# Mutating a nanobody against a FeoA-like protein

The target was the ferrous iron transporter FeoA-like domain-containing protein from Chloroflexota.

Target sequence: MLKDVNSTENNGKTRLSEIKNGIQVRIASFEGEPDYRLKLNRYGLFQGDLVRVVRHAPFDGPVLLEVRGMEIALGRGIAANILVEVPACDLP

Starting nanobody, numbered sequentially along the chain: QLQLVESGGGLVQAGGSMRLSCAASGSVINDLMGWHRQAPGKQRELVAAILGGRPKYDDSVKGRFTISRDNTKNTVYLQMNSLKVEDTAVYYCARISLESISTVYWGQGTQVTVSS

The two are predicted to dock like this:
């Protein structure tokens, strides 16, 4: 986890690009360009949805997600603009 | 749309060798290509991946397996040497586009069975 230079808490939310392999999270909000939200909606990713981070691809590649039995790949930039809710963590 | 077809699996004795092929129906030159395997009762795990000619391997197969590609044939290979019974699994080829959003493409799988 990146610490405090840019560690402004997002109200207990974390970016999807920071979620470790195997963890299920809930989509809280989408930052970034509106065109990406429409594309994500086409793939079935909506606010409030539960998704599981299957794996971060090697070579700093995309984040692989499982949603509704389908695996999709999100580029790291898009994943960094998706805020998620994670299990409670005591750390700042 | 994009199709991946694995071939080359089968039965082999421990210590033997086998080569898997993954033929893609279109160009995959700019994609992250990989081999995964799933043994009975286990989760699918990454075995090897290749991007831009650079391979990466799971520790359990380093020195025994080699991933390679032939971009003129849109084919990715997995050379498996010094096979062990624990390598027994269904092997799947996967394609991941490095562009913004894509579906992960999987092949149908090819069974590799290593007998002692």
């Amino acid at each position: 986890m990146l610490k405090d230079v840019n560690s402004t808490e997002n109200n207990g939310k974390t970016r999807l690009s920071e979620i470790k392999n195997g963890i299920q999270v809930r989509i809280a909000s989408f930052e970034g360009e509106p065109d990406y939200r429409l594309k994500l909606n086409r793939y079935g990713l909506f606010q409030g949805d539960l998704v599981r981070v299957v794996r971060h691809a090697p070579f700093d590649g995309p984040v692989l997600l499982e949603v509704r039995g389908m695996e999709i790949a999100l580029g790291r930039g898009i994943a960094a603009n998706i805020l998620v809710e994670v299990p409670a963590c005591d750390l700042p | 749309q994009l199709q991946l077809v694995e071939s080359g699996g089968g039965l082999v004795q421990a210590g033997g060798s086998m080569r898997l092929s993954c033929a893609a129906s279109g160009s995959v030159i700019n994609d992250l290509m990989g081999w995964h395997r799933q043994a009975p009762g286990k989760q699918r795990e990454l075995v090897a991946a290749i991007l831009g000619g650079r391979p990466k391997y799971d520790d359990s197969v380093k020195g025994r397996f080699t991933i390679s590609r032939d971009n003129t044939k849109n084919t990715v290979y997995l050379q498996m040497n010094s096979l062990k019974v624990e390598d027994t699994a269904v092997y799947y080829c996967a394609r991941i586009s490095l562009e913004s959003i894509s579906t992960v493409y999987w092949g149908q799988g090819t069974q590799v069975t290593v007998s002692s």

Nothing was measured at the bench; all structures and effects on binding were computed predictions.

## Step 1. Ser100 and Ile101

Glycine in place of the binder's Ser100, with methionine in place of Ile101, was a predicted loss for binding. In the baseline, these CDR3 residues both touched target Ile78, and Ile101 also met Lys39, Leu40, Tyr43 and Leu74. The variant could not be placed reliably, so neither mutation could be singled out.

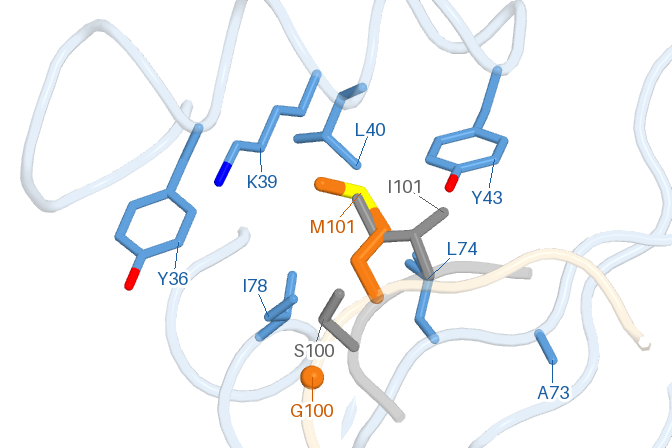
Methionine in place of Ile101 and glycine in place of Ser100 near target Tyr43 and Ile78, with old side chains gray, new ones orange and target residues blue. The close-ups each come from a single predicted structure, whose polar contacts are dashed; the discussion ignores those that don't recur across predictions.

## Step 2. Val104

In the computational screen, phenylalanine in place of Val104 was predicted to weaken binding. Valine had shared a backbone hydrogen bond with target Glu71 and rested against Glu71, Ile72 and Ala73. No dependable complex emerged, perhaps because the ring was too bulky to lie beside that strand.

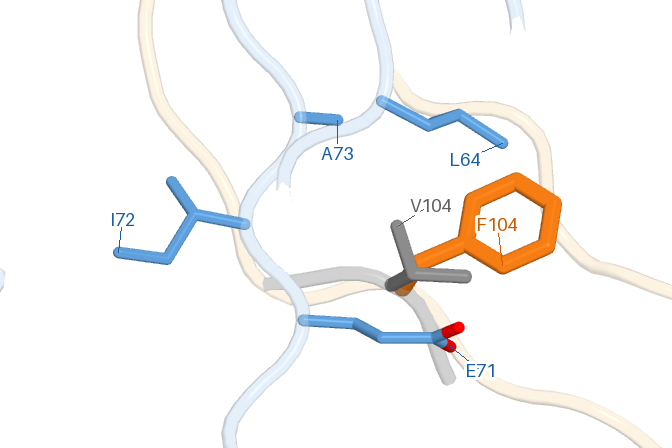
Phenylalanine in place of Val104, beside target Glu71, Ile72 and Ala73.

## Step 3. Ile96 and Glu99

For methionine in place of Ile96 and glutamine in place of Glu99, the predicted verdict was unfavorable. Ile96 had covered target Pro62 and Leu64, whereas Glu99 only grazed Gly75. Losing the branched hydrophobic side chain was a plausible cause, but the mutations came together and their contacts were uncertain.

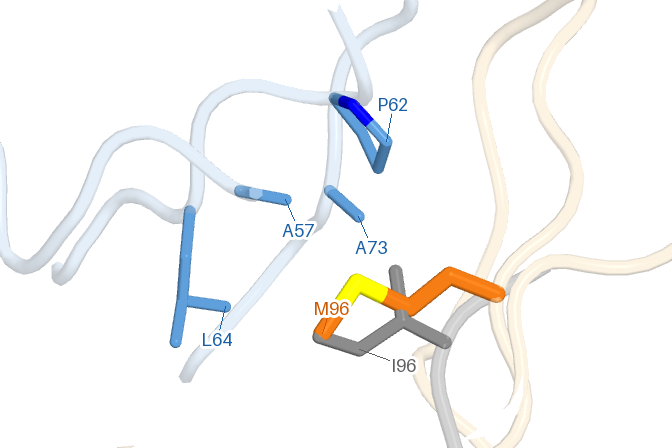
Methionine in place of Ile96, near target Pro62 and Leu64.

## Step 4. Ser100 and Ser102

Methionine in place of Ser100, with valine in place of Ser102, was a computed loss for binding. The serines had made backbone hydrogen bonds with target Gly75 and Ala73, respectively. Such bonds need no particular side chain, so added bulk may have disturbed them indirectly, although no reliable structure showed this.

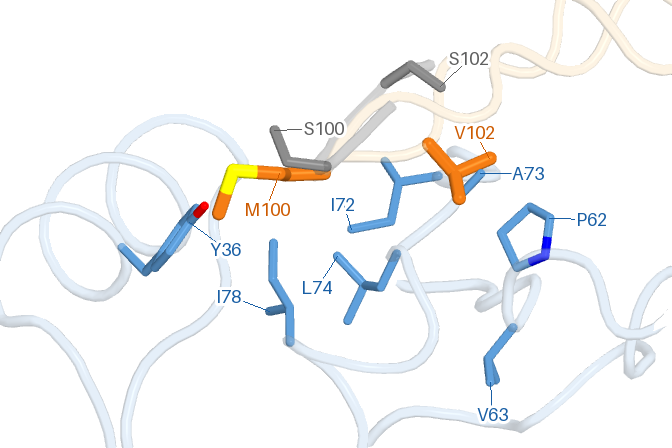
Methionine in place of Ser100 and valine in place of Ser102, overlaid on the baseline pose near target Ala73 and Ile78.

## Step 5. Arg54 and Thr103

Glycine in place of Arg54, with glutamate in place of Thr103, was predicted to weaken binding. Arg54 in CDR2 had leaned on target Phe59, while Thr103 skimmed Tyr43, Glu71 and Ile72. The new arrangement was unresolved; uncovering the phenyl ring or bringing a negative charge near Glu71 could each have contributed.

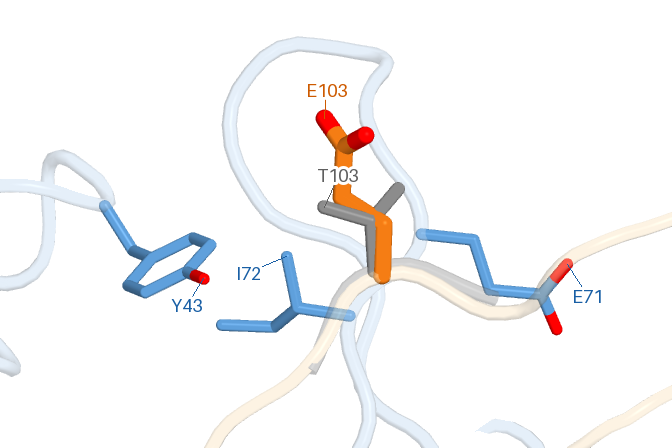
Glutamate in place of Thr103, near target Tyr43, Glu71 and Ile72.

## Step 6. Leu51 and Ser100

For glycine in place of Leu51 and proline in place of Ser100, the modelled verdict was unfavorable. Leu51 had packed against target Phe59, and Ser100 had engaged Gly75 and Ile78. Glycine removed a hydrophobic side chain while proline constrained the backbone, but their effects could not be separated, and the variant's placement was uncertain.

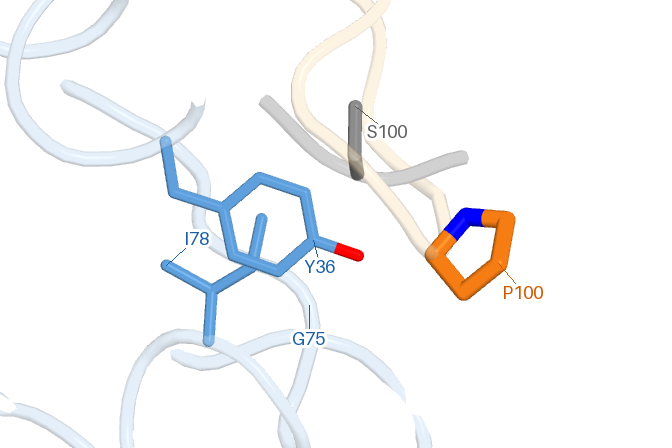
Proline in place of Ser100, near target Tyr36, Gly75 and Ile78.

## Step 7. Ile101

Serine in place of Ile101 was a predicted loss for binding. Isoleucine had nestled among target Lys39, Leu40, Tyr43, Leu74 and Ile78, a largely hydrophobic patch. The variant gave no trustworthy complex, but this single mutation suggested that a small polar side chain could not replace that packing.

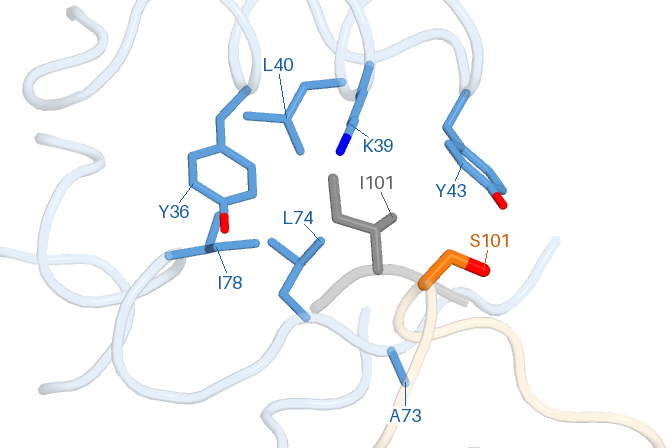
Serine in place of Ile101, overlaid on the baseline pose among target Leu40, Tyr43, Leu74 and Ile78.

## Step 8. Ile50 and Ser97

In the screen, methionine in place of Ile50, with tyrosine in place of Ser97, was predicted to weaken binding. The original residues had only brushed target Phe59 and Pro62, respectively, and the variant could not be positioned with confidence. The contacts did not explain the result. The starting design remained the baseline.

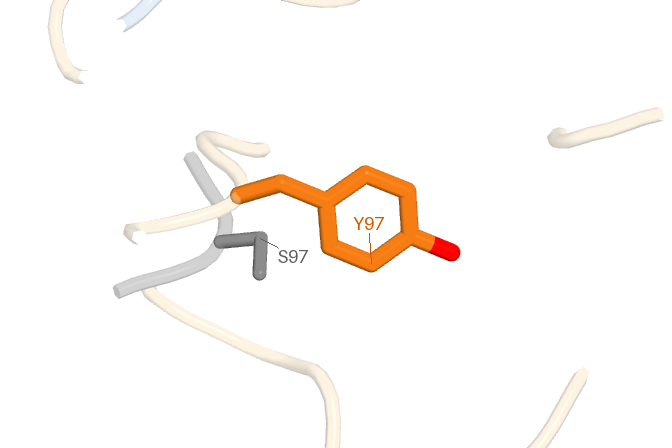
Tyrosine in place of Ser97, overlaid on the baseline pose with no target residue near enough to draw.

## Step 9. Leu32

For isoleucine in place of Leu32, the predicted verdict was favorable, and the variant became the baseline. This CDR1 position kept its contact with target Phe59 but gave up Pro58, while binder Ile96 gained one with target Ala57. Moving the side chain's branch point preserved its hydrophobicity and may have let neighboring residues settle more snugly.

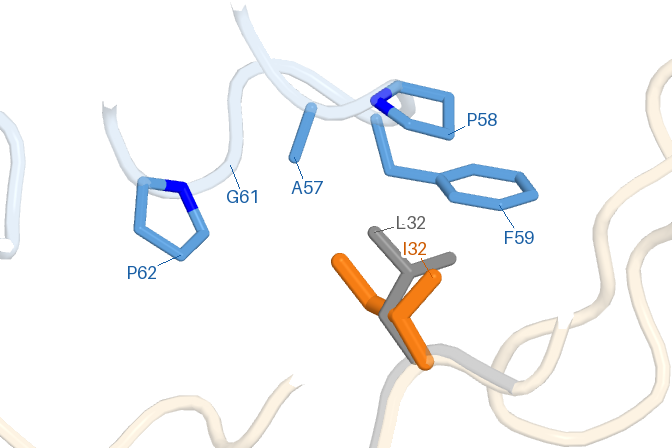
Isoleucine in place of Leu32, beside target Ala57, Pro58 and Phe59.

## Step 10. Ala49 and Ser100

Glycine in place of Ala49, with tyrosine in place of Ser100, was a large predicted loss for binding. Ala49 had lightly touched target Pro58 and Phe59, and Ser100 had met Gly75 and Ile78. Without a reliable complex, a loosened CDR2 and crowding by the tyrosine both remained possible explanations.

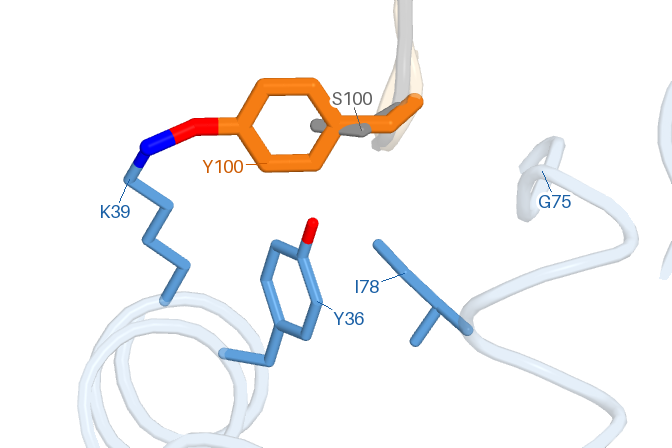
Tyrosine in place of Ser100, near target Tyr36, Lys39 and Ile78.

## Step 11. Pro55 and Thr103

Threonine in place of Pro55, with proline in place of Thr103, was predicted to strengthen binding, and both mutations entered the baseline. Position 55 still only grazed target Phe59, but Pro103 now packed against target Tyr43, a pairing of proline and aromatic rings that is often favorable.

Elsewhere, binder Ile32 reached target Pro58, binder Leu98 met target Pro62, and the backbone of binder Ile101 hydrogen-bonded to target Lys39. In exchange, Ile101 lost target Leu74, and binder Val104 lost target Ile72 and Ala73. Proline may have helped shape CDR3, though neither mutation was tested alone.

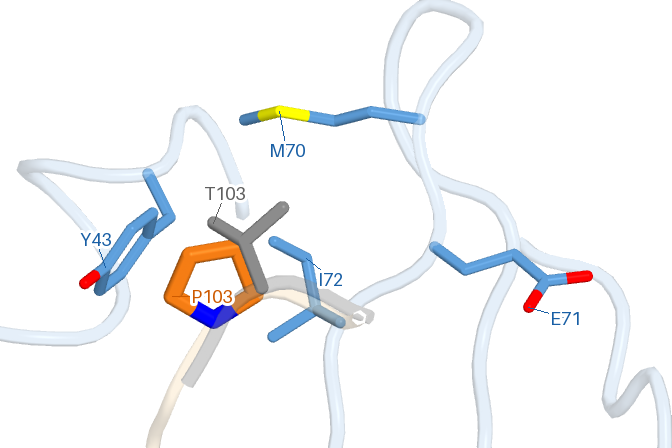
Proline in place of Thr103, beside target Tyr43, Glu71 and Ile72.

## Step 12. Ser102

For lysine in place of Ser102, the computed verdict was unfavorable. The backbone hydrogen bond with target Ala73 survived, and binder Pro103 even gained contact with target Ile72, so the contacts did not account for the decline. A long, charged side chain may have been costly to accommodate there.

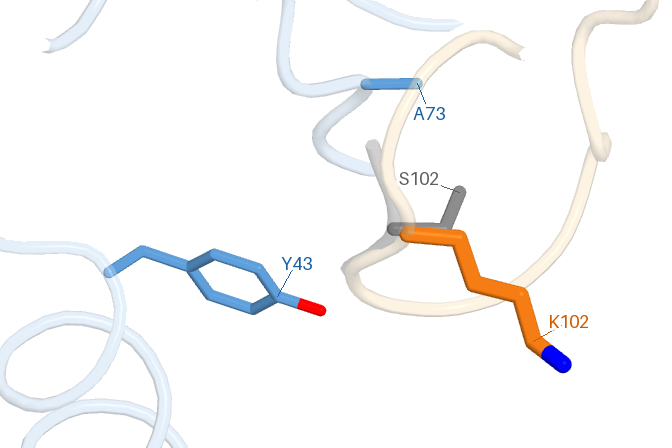
Lysine in place of Ser102, near target Tyr43 and Ala73.

## Step 13. Ile50 and Thr55

Proline in place of Ile50, with valine in place of Thr55, was a large computed loss for binding. Both original residues had made only glancing contact with target Phe59, and the variant had no credible placement. Proline lacks a backbone amide hydrogen and may have disrupted the binder's own structure around CDR2.

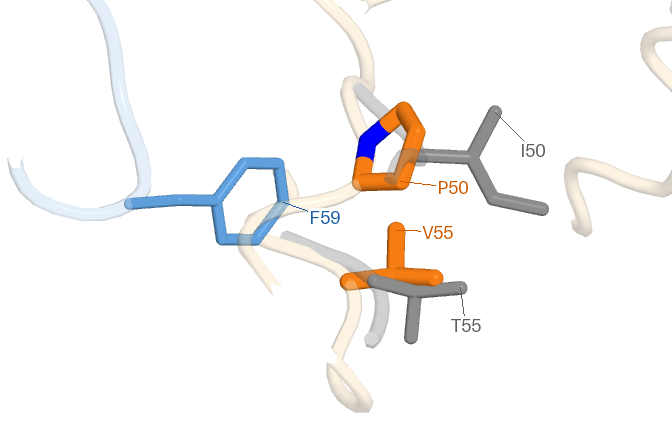
Proline in place of Ile50 and valine in place of Thr55, overlaid on the baseline pose near target Phe59.

## Step 14. Thr55

In the screen, tyrosine in place of Thr55 was predicted to leave binding about the same. Like threonine, the larger ring scarcely reached target Phe59, consistent with a side chain at the edge of the interface. The baseline kept threonine.

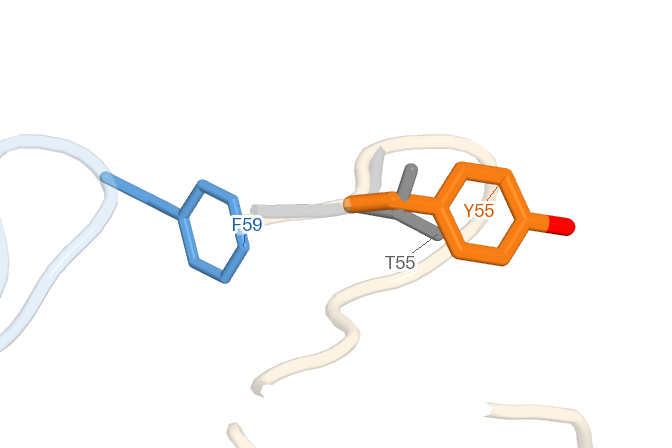
Tyrosine in place of Thr55, near target Phe59.

## Step 15. Ser102 and Val104

For phenylalanine in place of Ser102 and tyrosine in place of Val104, the predicted verdict was strongly unfavorable. These positions had paired with the target backbone at Ala73 and Glu71. The new contacts were indeterminate, but two aromatic rings may have obstructed that close approach, in keeping with step 2.

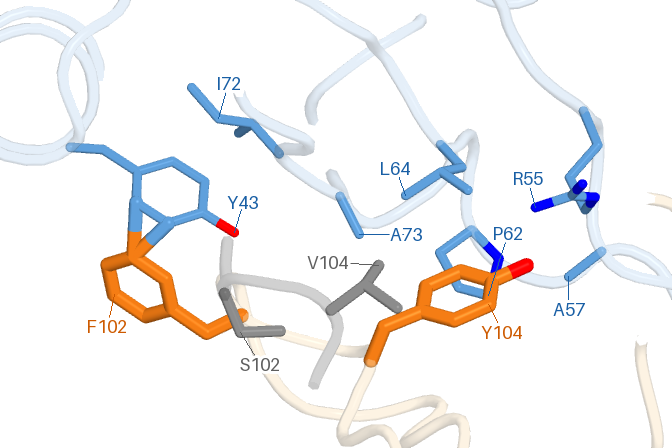
Phenylalanine in place of Ser102 and tyrosine in place of Val104, near target Leu64, Ile72 and Ala73.

## Step 16. Ile96 and Leu98

Proline in place of Ile96, with isoleucine in place of Leu98, was a large predicted loss for binding. Ile96 had lain against target Ala57, Pro62 and Leu64, and Leu98 against Pro62. No convincing complex was obtained. The pair may have spoiled this hydrophobic packing or distorted the base of CDR3.

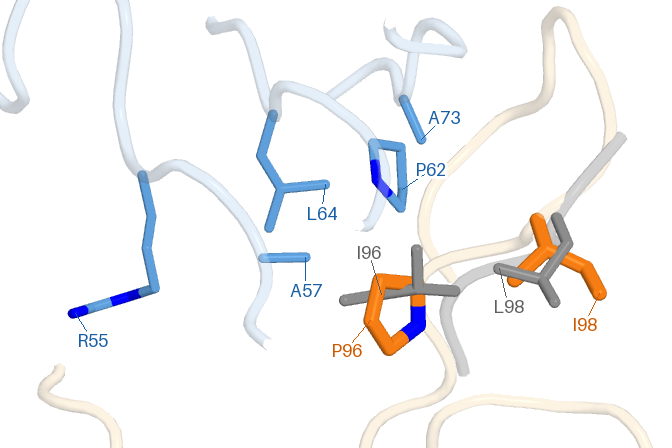
Proline in place of Ile96 and isoleucine in place of Leu98, near target Ala57, Pro62 and Leu64.

## Step 17. Lys56 and Ser100

Glutamine in place of Lys56, with proline in place of Ser100, was predicted to strengthen binding, and both were carried forward. Gln56 touched target Phe59 as lysine had. Ser100 by then contacted target Tyr36 as well as Ile78; proline kept Tyr36 and the backbone bond to Gly75 but lost Ile78.

The contacts alone did not explain the gain, which might have reflected a stiffer loop or the removal of a charge beside Phe59. The same proline had appeared in step 6, suggesting that the earlier loss arose from glycine at position 51 or from the different baseline.

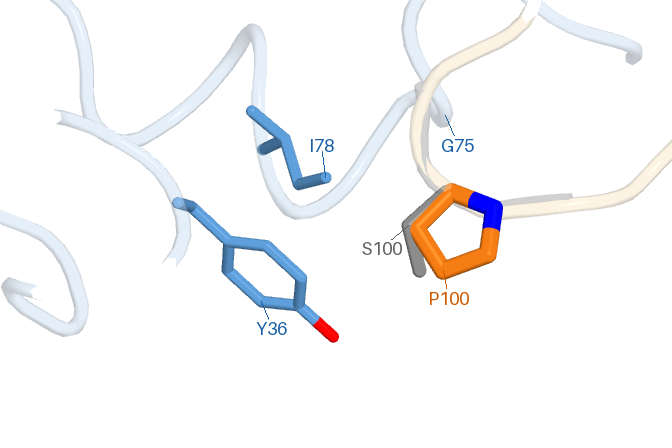
Proline in place of Ser100, beside target Tyr36, Gly75 and Ile78.

## Step 18. Ile32 and Pro100

For leucine in place of Ile32 and tyrosine in place of Pro100, the modelled verdict was strongly unfavorable. Leu32 added contact with target Pro58. Tyr100 kept proline's contacts, added packing with target Lys39 and Ile78, and hydrogen-bonded to Lys39. Binder Ile101, however, lost target Tyr36 and Ile78 while gaining Leu74. Tyrosine may have displaced its neighbor, although the pair also reversed the favorable mutation of step 9.

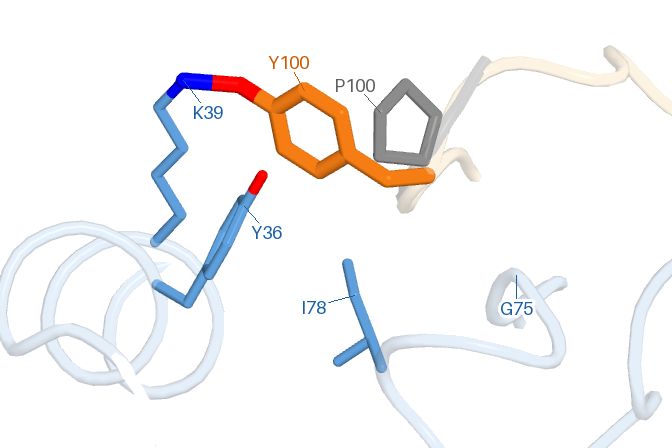
Tyrosine in place of Pro100, near target Tyr36, Lys39 and Ile78.

## The resulting design

The design from step 17 was the best overall and was predicted to bind far better than the start. It carried isoleucine in place of Leu32, threonine in place of Pro55, glutamine in place of Lys56, and prolines in place of Ser100 and Thr103. Its interface was modelled with confidence.

Final sequence: QLQLVESGGGLVQAGGSMRLSCAASGSVINDIMGWHRQAPGKQRELVAAILGGRTQYDDSVKGRFTISRDNTKNTVYLQMNSLKVEDTAVYYCARISLEPISPVYWGQGTQVTVSS

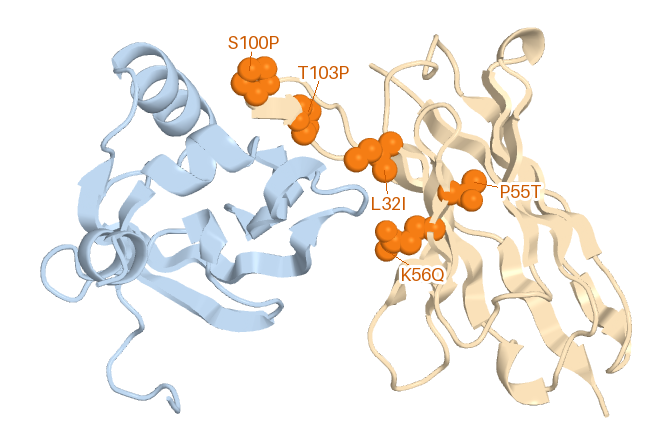
The final complex, with the target pale blue, the binder pale orange and side chains that differ from the start as orange spheres.

## What the target wanted from a binder

The predictions favored a CDR3 that ran closely along the target backbone, with binder positions 100, 102 and 104 hydrogen-bonded to target Gly75, Ala73 and Glu71. Compact side chains suited these positions: proline, serine and valine, respectively. Proline at 103 also accompanied a gain, though each proline arrived with a second mutation. Framework Trp106, never varied, added packing and a hydrogen bond to target Glu71.

Branched hydrophobic residues were favored around this segment. Binder Ile101 sat among target Tyr36, Lys39, Leu40, Tyr43 and Ile78, while binder Ile96 and Leu98 covered target Pro62, with Ile96 also reaching Leu64. Target Phe59 was surrounded by binder Ile32, Ala49, Leu51, Arg54 and Gln56, with isoleucine preferred to leucine at 32. The adjacent target Pro58 met binder Leu46 and Ala49.

The predictions argued directly against serine at 101, lysine at 102 and phenylalanine at 104. Paired mutations also cast doubt on tyrosine at 100, proline at 50 or 96, and glycine at the positions around target Phe59. Additional contacts did not by themselves mean stronger predicted binding.